The surface this small helical binder covers is a patch of loops and neighboring strands on a bacterial mRNA interferase, with hydrophobic side chains lying among charged ones and exposed backbone.

Target sequence: MRRGEVWTLRDGGYASKARPVVVVQDESVAEFDSVILCLLTSYDSDGMPTRVKISPSGDNGLFKTSYVMADKIISVDKALLGERIGVLDDEDMELVGRSLAMILGLS

Starting binder: SDDEEELKESLRRQLEAVEELLEEIKKGASKETILKIFEEHAEELYGNRGAVKVYWKLKEGKGSDEELLKEAEKRLEEIKKELEEELAQ

In silico complex, binder last:
């Protein structure tokens, strides 16, 4: 798994749904059984500084406009990930990184 | 186990979405209509990498709409069969 990859995650509350998530963990931190992710949502989050708008593309695999939720950082067992559906481009991941730094007080 | 039932329910929802797509293609729905149906079922279909590939080939592939829809139909029939086999286990 590499930073920027988009995967599906089994959602314990809605187990029949394949929730998209993005890997935000740096590649140098890859020896754990877990992975650090941000959730994606298609719920309109325009204007929220902790939400990064992602346009759908063949490279990222998303069907519709989605938002990386920098405020929804999770650590999960890699076994809970389903399929890799794509990868966010470098420009999107730079914005995600800036949003994470802001919410974590690192900027 | 609960995990096995969750997986089977996910596969059933995927199958239902694929069946709707196939039915609408066979009725002569437009490419735009079929893409909208994919988008309405995104939370089910993201769990099937084959279906994700069908969507993007249909949306951005080279060819006429008729050619792209025939290819999508063929692949969706294959996905349907795979899902049915998996659910039968």

All structures and effects here are computed, by comparing modelled interfaces, and none is measured. At the start, the binder's first helix lies against target Ala15 and Ser16, while its second and third gather around target Phe63. Each trial mutates the best binder so far, the parent sequence.

Trial 1 changes Glu44 to Thr and Arg49 to Ser, and is predicted to improve binding. Arg49, on the third helix, sits near the like charge of target Arg84, whereas serine packs against target Glu83 and hydrogen-bonds to it through side chain and backbone. Position 44 only grazes the target either way. Trading repulsion for hydrogen bonds is the likely gain, though neither mutation is tested alone. Both are carried forward.

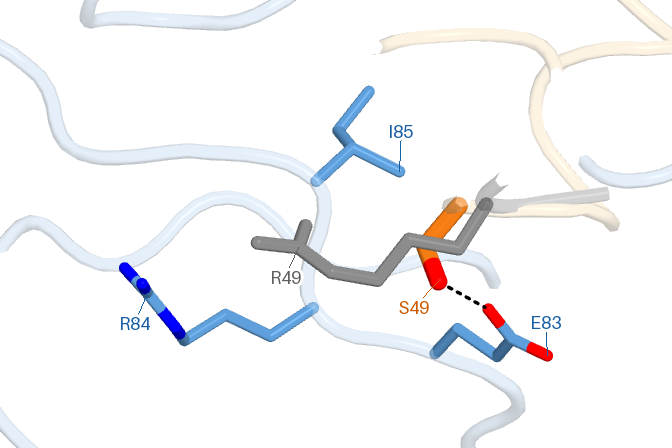
Arg49 to Ser near target Glu83, Arg84 and Ile85, with the old side chain gray, the new one orange and target residues blue. Here and below, any dashes link polar atoms that lie close in one sampled model; the text goes by what most predictions agree on, which may be fewer bonds.

In trial 2, Leu7 goes to Arg and Glu40 to Asp, and predicted affinity rises. Neither position holds a steady contact before or after, and Ser49 loses its backbone hydrogen bond, so the contacts do not explain the gain. This becomes the parent sequence.

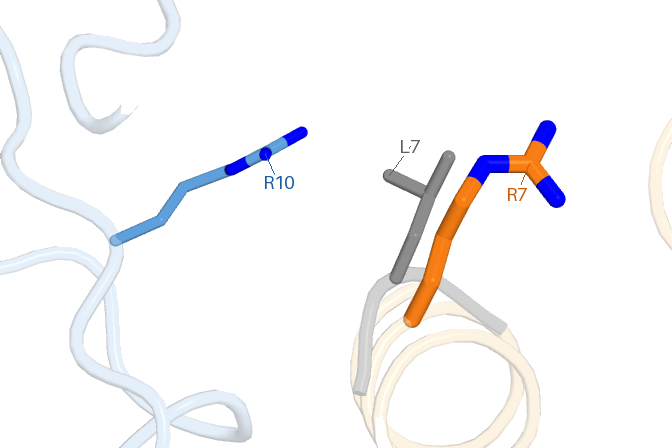
Leu7 to Arg, with target Arg10.

Trial 3, Arg13 to Val with Leu45 to Ala, is predicted to destabilize the complex greatly. The smaller side chains still reach target Ser16 and Phe63, respectively. However, binder Glu43 loses its salt bridge to target Lys17 and binder Val52 leaves target Gly61, suggesting a looser fit overall.

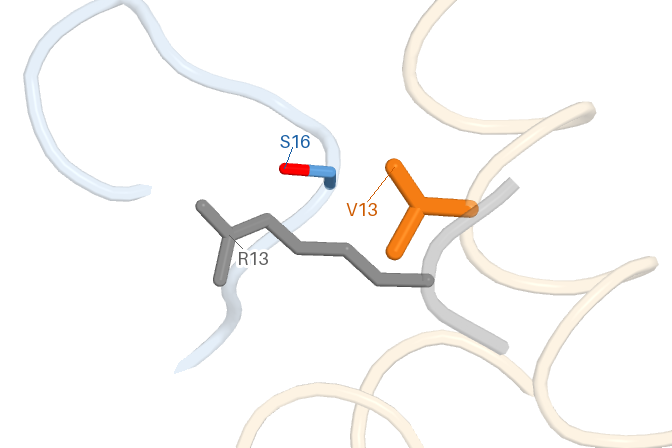
Arg13 to Val, beside target Ser16.

With Glu9 to Gln and Glu39 to Leu in trial 4, predicted binding is much weaker. Position 9 still just brushes target Ser16. Glu39 lies against target Lys64, a complementary charge, but leucine turns to Phe63, and binder Phe38 loses its contact with that ring. The new hydrophobic contact may simply displace an existing one.

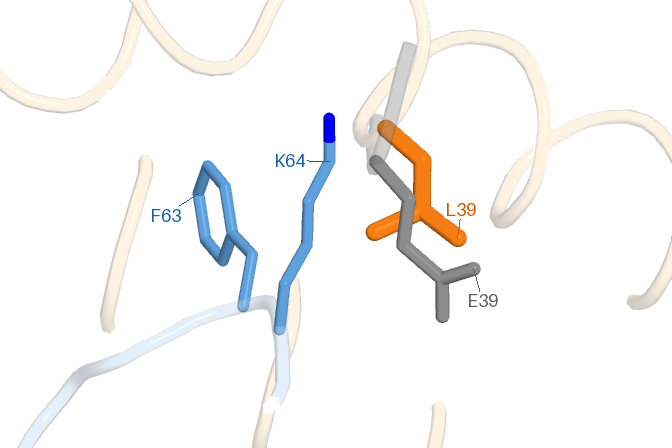
Glu39 to Leu, with target Phe63 and Lys64.

Trial 5 takes Tyr46 to Trp and Gly47 to Leu, and predicted affinity falls sharply. Tyr46, on the second helix, nestles among target Pro20, Leu62, Phe63 and Ile85 and hydrogen-bonds to the Phe63 backbone. Tryptophan keeps only Pro20 and Leu62, while Leu47 presses on target Ala18 and Arg19. The binder shifts, finding other contacts but losing the backbone hydrogen bond between its Glu43 and Ala18. Together, the two side chains are probably too bulky.

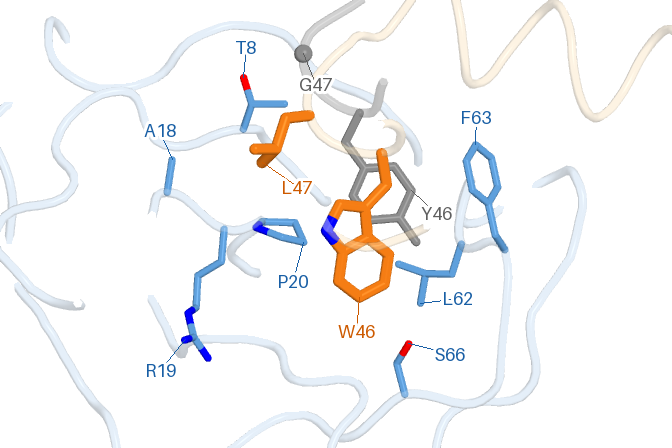
Tyr46 to Trp and Gly47 to Leu, among target residues including Ala18, Arg19, Pro20, Leu62 and Phe63.

Trial 6 pairs Glu9 to Gln with Ala42 to Met and is predicted to impair binding severely. Gln9 has no steady contact, and methionine adds target Lys64 to the Phe63 contact that alanine makes. Nothing substantial is lost, so the cause is unclear. It could be crowding at position 42, or the removal of Glu9's charge, shared with trial 4.

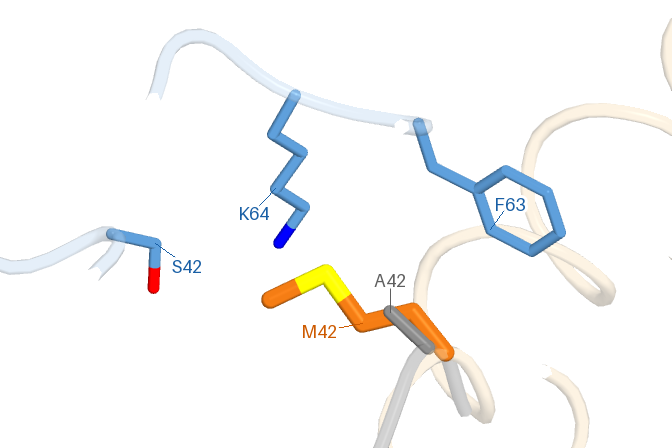
Ala42 to Met, near target Ser42, Phe63 and Lys64.

Ser10 to Asp and Glu39 to Arg, in trial 7, give weaker predicted binding. Binder Asp10 forms a salt bridge with target Arg10, where serine only skims Ser16. Arg39, like the leucine before it, leaves target Lys64 for Phe63. Losing the acid beside that lysine may outweigh the new bridge.

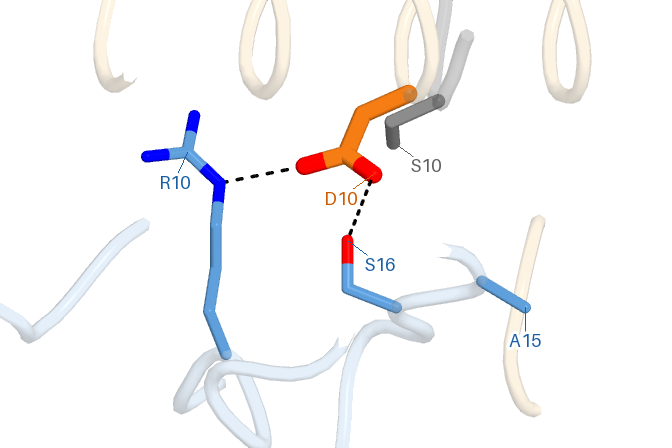
Ser10 to Asp, with target Arg10, Ala15 and Ser16.

Trial 8 changes Glu43 to Lys and Glu60 to Asn, and is predicted to destabilize the complex markedly. The binder can no longer be placed reliably. In the parent sequence, Glu60 hardly reaches target Gly58, while Glu43 pairs with target Lys17, so setting lysine against lysine is the more plausible cause.

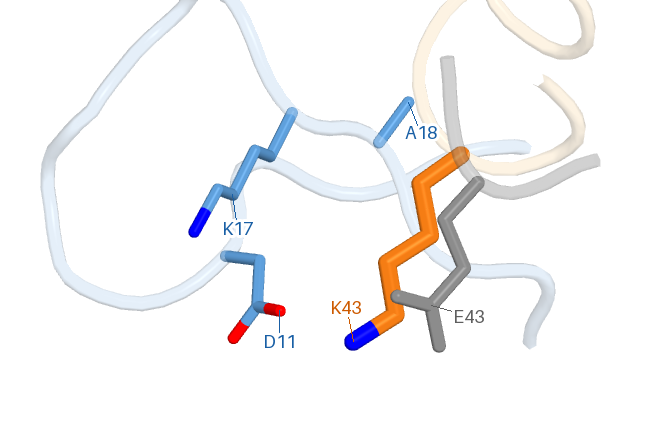
Glu43 to Lys, with target Asp11, Lys17 and Ala18.

In trial 9, Ile25 to Leu and Trp56 to Tyr make predicted affinity fall steeply. Again the binder's position is uncertain. Ile25 has no stable target contact, but Trp56, on the third helix, spreads over target Pro56, Ser57, Gly58, Gly61 and Leu62 and hydrogen-bonds to the Leu62 backbone. A glycine-rich loop leaves backbone open to a broad, flat ring, and tyrosine probably cannot cover it as well.

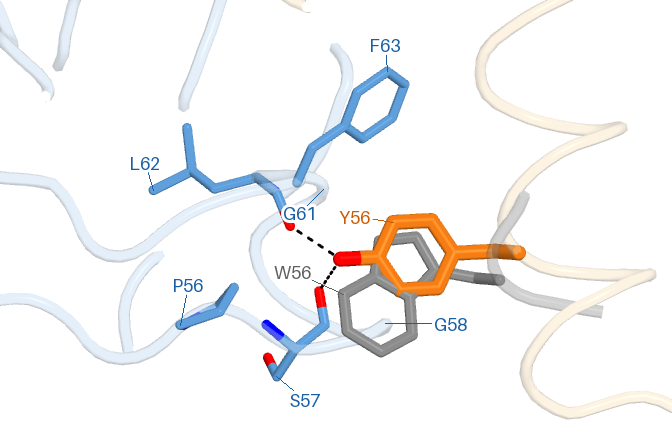
Trp56 to Tyr, against target Pro56 to Gly58 and Gly61 to Phe63.

Trial 10 combines Ser10 to Asp with Tyr55 to Phe, and predicted binding is far weaker. This time Asp10 only grazes target Arg10, so its salt bridge is not dependable. Phe55 still packs against target Phe63 but lacks the hydroxyl that bonds to its backbone, and binder Val52 and Trp56 both lose target Gly61. The hydroxyl may help seat the third helix, although Asp10 could share the blame.

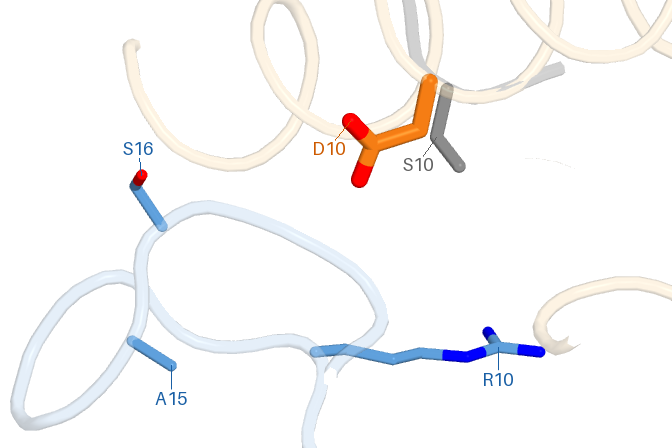
Ser10 to Asp, near target Arg10, Ala15 and Ser16.

Trial 11, Arg13 to Asn with Leu45 to Met, is predicted to impair binding greatly. Methionine keeps the contact with target Phe63, but asparagine lets go of target Ser16. As in trial 3, binder Glu43 loses its bridge to Lys17, hinting that Arg13 or Leu45 helps position the second helix.

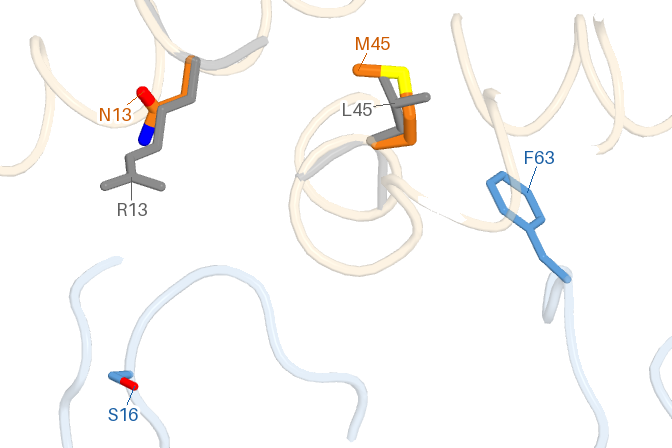
Arg13 to Asn and Leu45 to Met, with target Ser16 and Phe63.

When trial 12 takes Arg13 to Asn and Tyr46 to Phe, predicted affinity drops heavily. No dependable binding arrangement emerges. Asn13 still allows one in trial 11, which points toward the missing Tyr46 hydroxyl, since phenylalanine cannot hydrogen-bond to the target's Phe63 backbone.

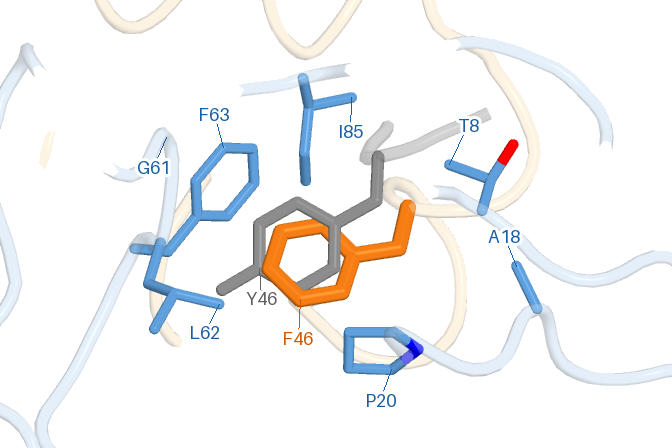
Tyr46 to Phe, among target residues including Pro20, Leu62, Phe63 and Ile85.

Trial 13 changes Glu6 to Arg and Phe38 to Glu, and is predicted to destabilize the complex. Position 6 trades packing on target Gly12 for a glancing contact with Asp11. Glu38 scarcely reaches target Phe63, and a carboxylate is presumably a poor substitute for an aromatic neighbor there.

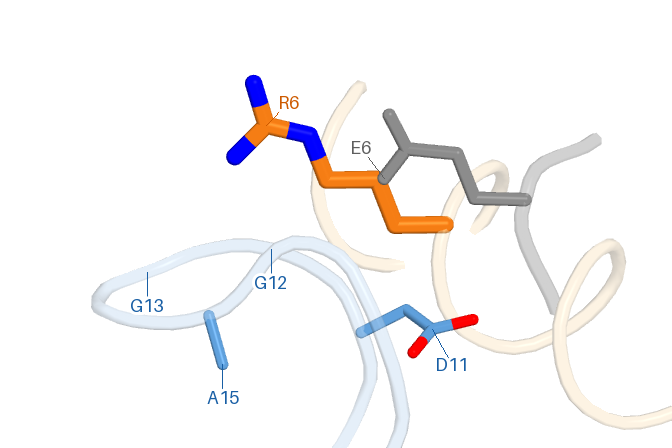
Glu6 to Arg, near target Asp11, Gly12, Gly13 and Ala15.

For trial 14, Arg13 to Phe with Tyr46 to Phe, predicted binding is much weaker. The complex is too uncertain to read contacts from. The echo of trial 12 supports a role for the Tyr46 hydroxyl, though both trials also remove Arg13 from beside target Ser16.

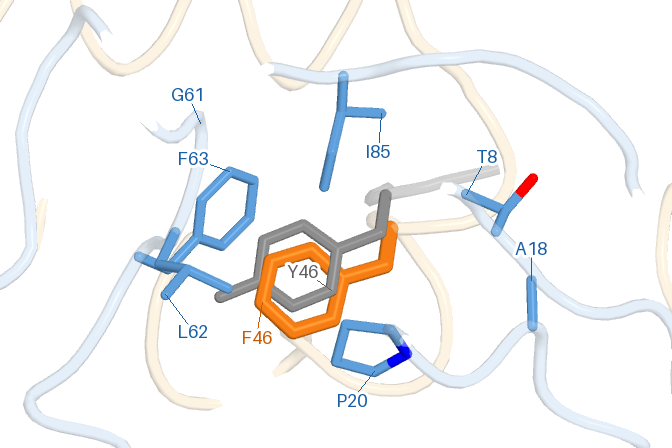
Tyr46 to Phe, with target residues including Pro20, Leu62, Phe63 and Ile85.

Trial 15 takes Glu43 to Tyr and Gly47 to Ala, and is predicted to stabilize the complex. Tyrosine gives up the salt bridge but keeps the packing on target Lys17 and the backbone hydrogen bond to Ala18. It also reaches target Pro20 and hydrogen-bonds to the side chain and backbone of target Ser42, while binder Ser49 regains its backbone bond to Glu83. Ala47, like glycine, only brushes target Thr8, Ala18 and Glu83, though it may steady the helix. Tyr43 looks like the main contributor, and both mutations join the parent sequence.

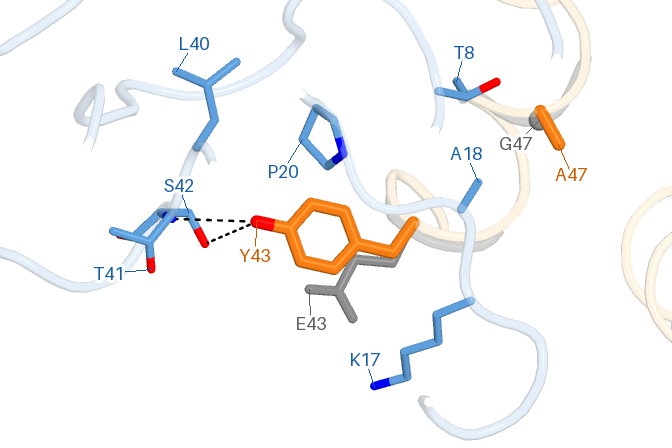
Glu43 to Tyr and Gly47 to Ala, with target residues including Lys17, Ala18, Pro20 and Ser42.

In trial 16, Ala42 to Glu and Leu45 to Arg are predicted to impair binding severely. The binder has no well-defined placement. Ala42 rests on target Phe63 and Leu45 lightly touches it, so putting two charges beside that ring is probably costly.

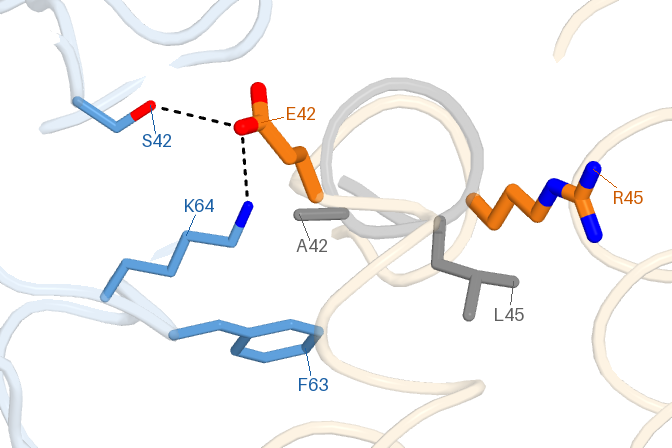
Ala42 to Glu and Leu45 to Arg, near target Ser42, Phe63 and Lys64.

The best design is that of trial 15, with a confidently modelled interface and far stronger predicted binding than the start. It carries Leu7 to Arg, Glu40 to Asp, Glu43 to Tyr, Glu44 to Thr, Gly47 to Ala and Arg49 to Ser.

Final binder: SDDEEERKESLRRQLEAVEELLEEIKKGASKETILKIFEDHAYTLYANSGAVKVYWKLKEGKGSDEELLKEAEKRLEEIKKELEEELAQ

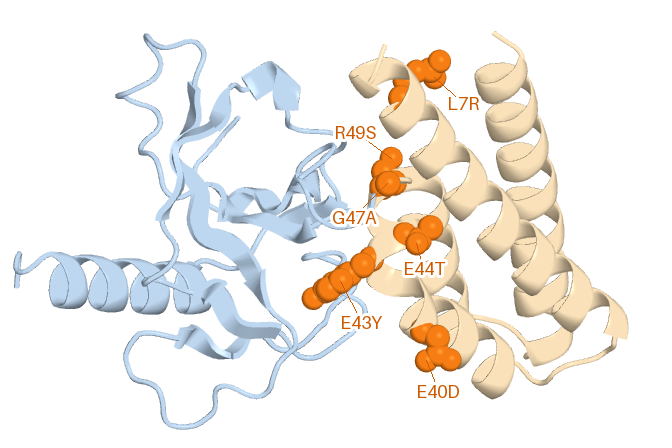
The final complex, target pale blue and binder pale orange, with side chains that differ from the start as orange spheres.

Because mutations come in pairs, single-position preferences remain inferences. The predictions favor surrounding target Phe63 with uncharged side chains: aromatics at binder positions 38 and 55, a small residue at 42 and valine at 52. They favor rings that both pack and hydrogen-bond, with Tyr46 at the Phe63 backbone, Tyr43 reaching target Pro20 and Ser42, and Trp56 across the glycine-rich loop. A small polar residue at 49 suits target Glu83, and Glu9, Arg13, Glu39 and Leu45 seem worth keeping. They disfavor positive charge facing target Lys17 or Arg84, charges against Phe63, added bulk at 46 and 47 together, and removing the hydroxyl of Tyr46 or Tyr55.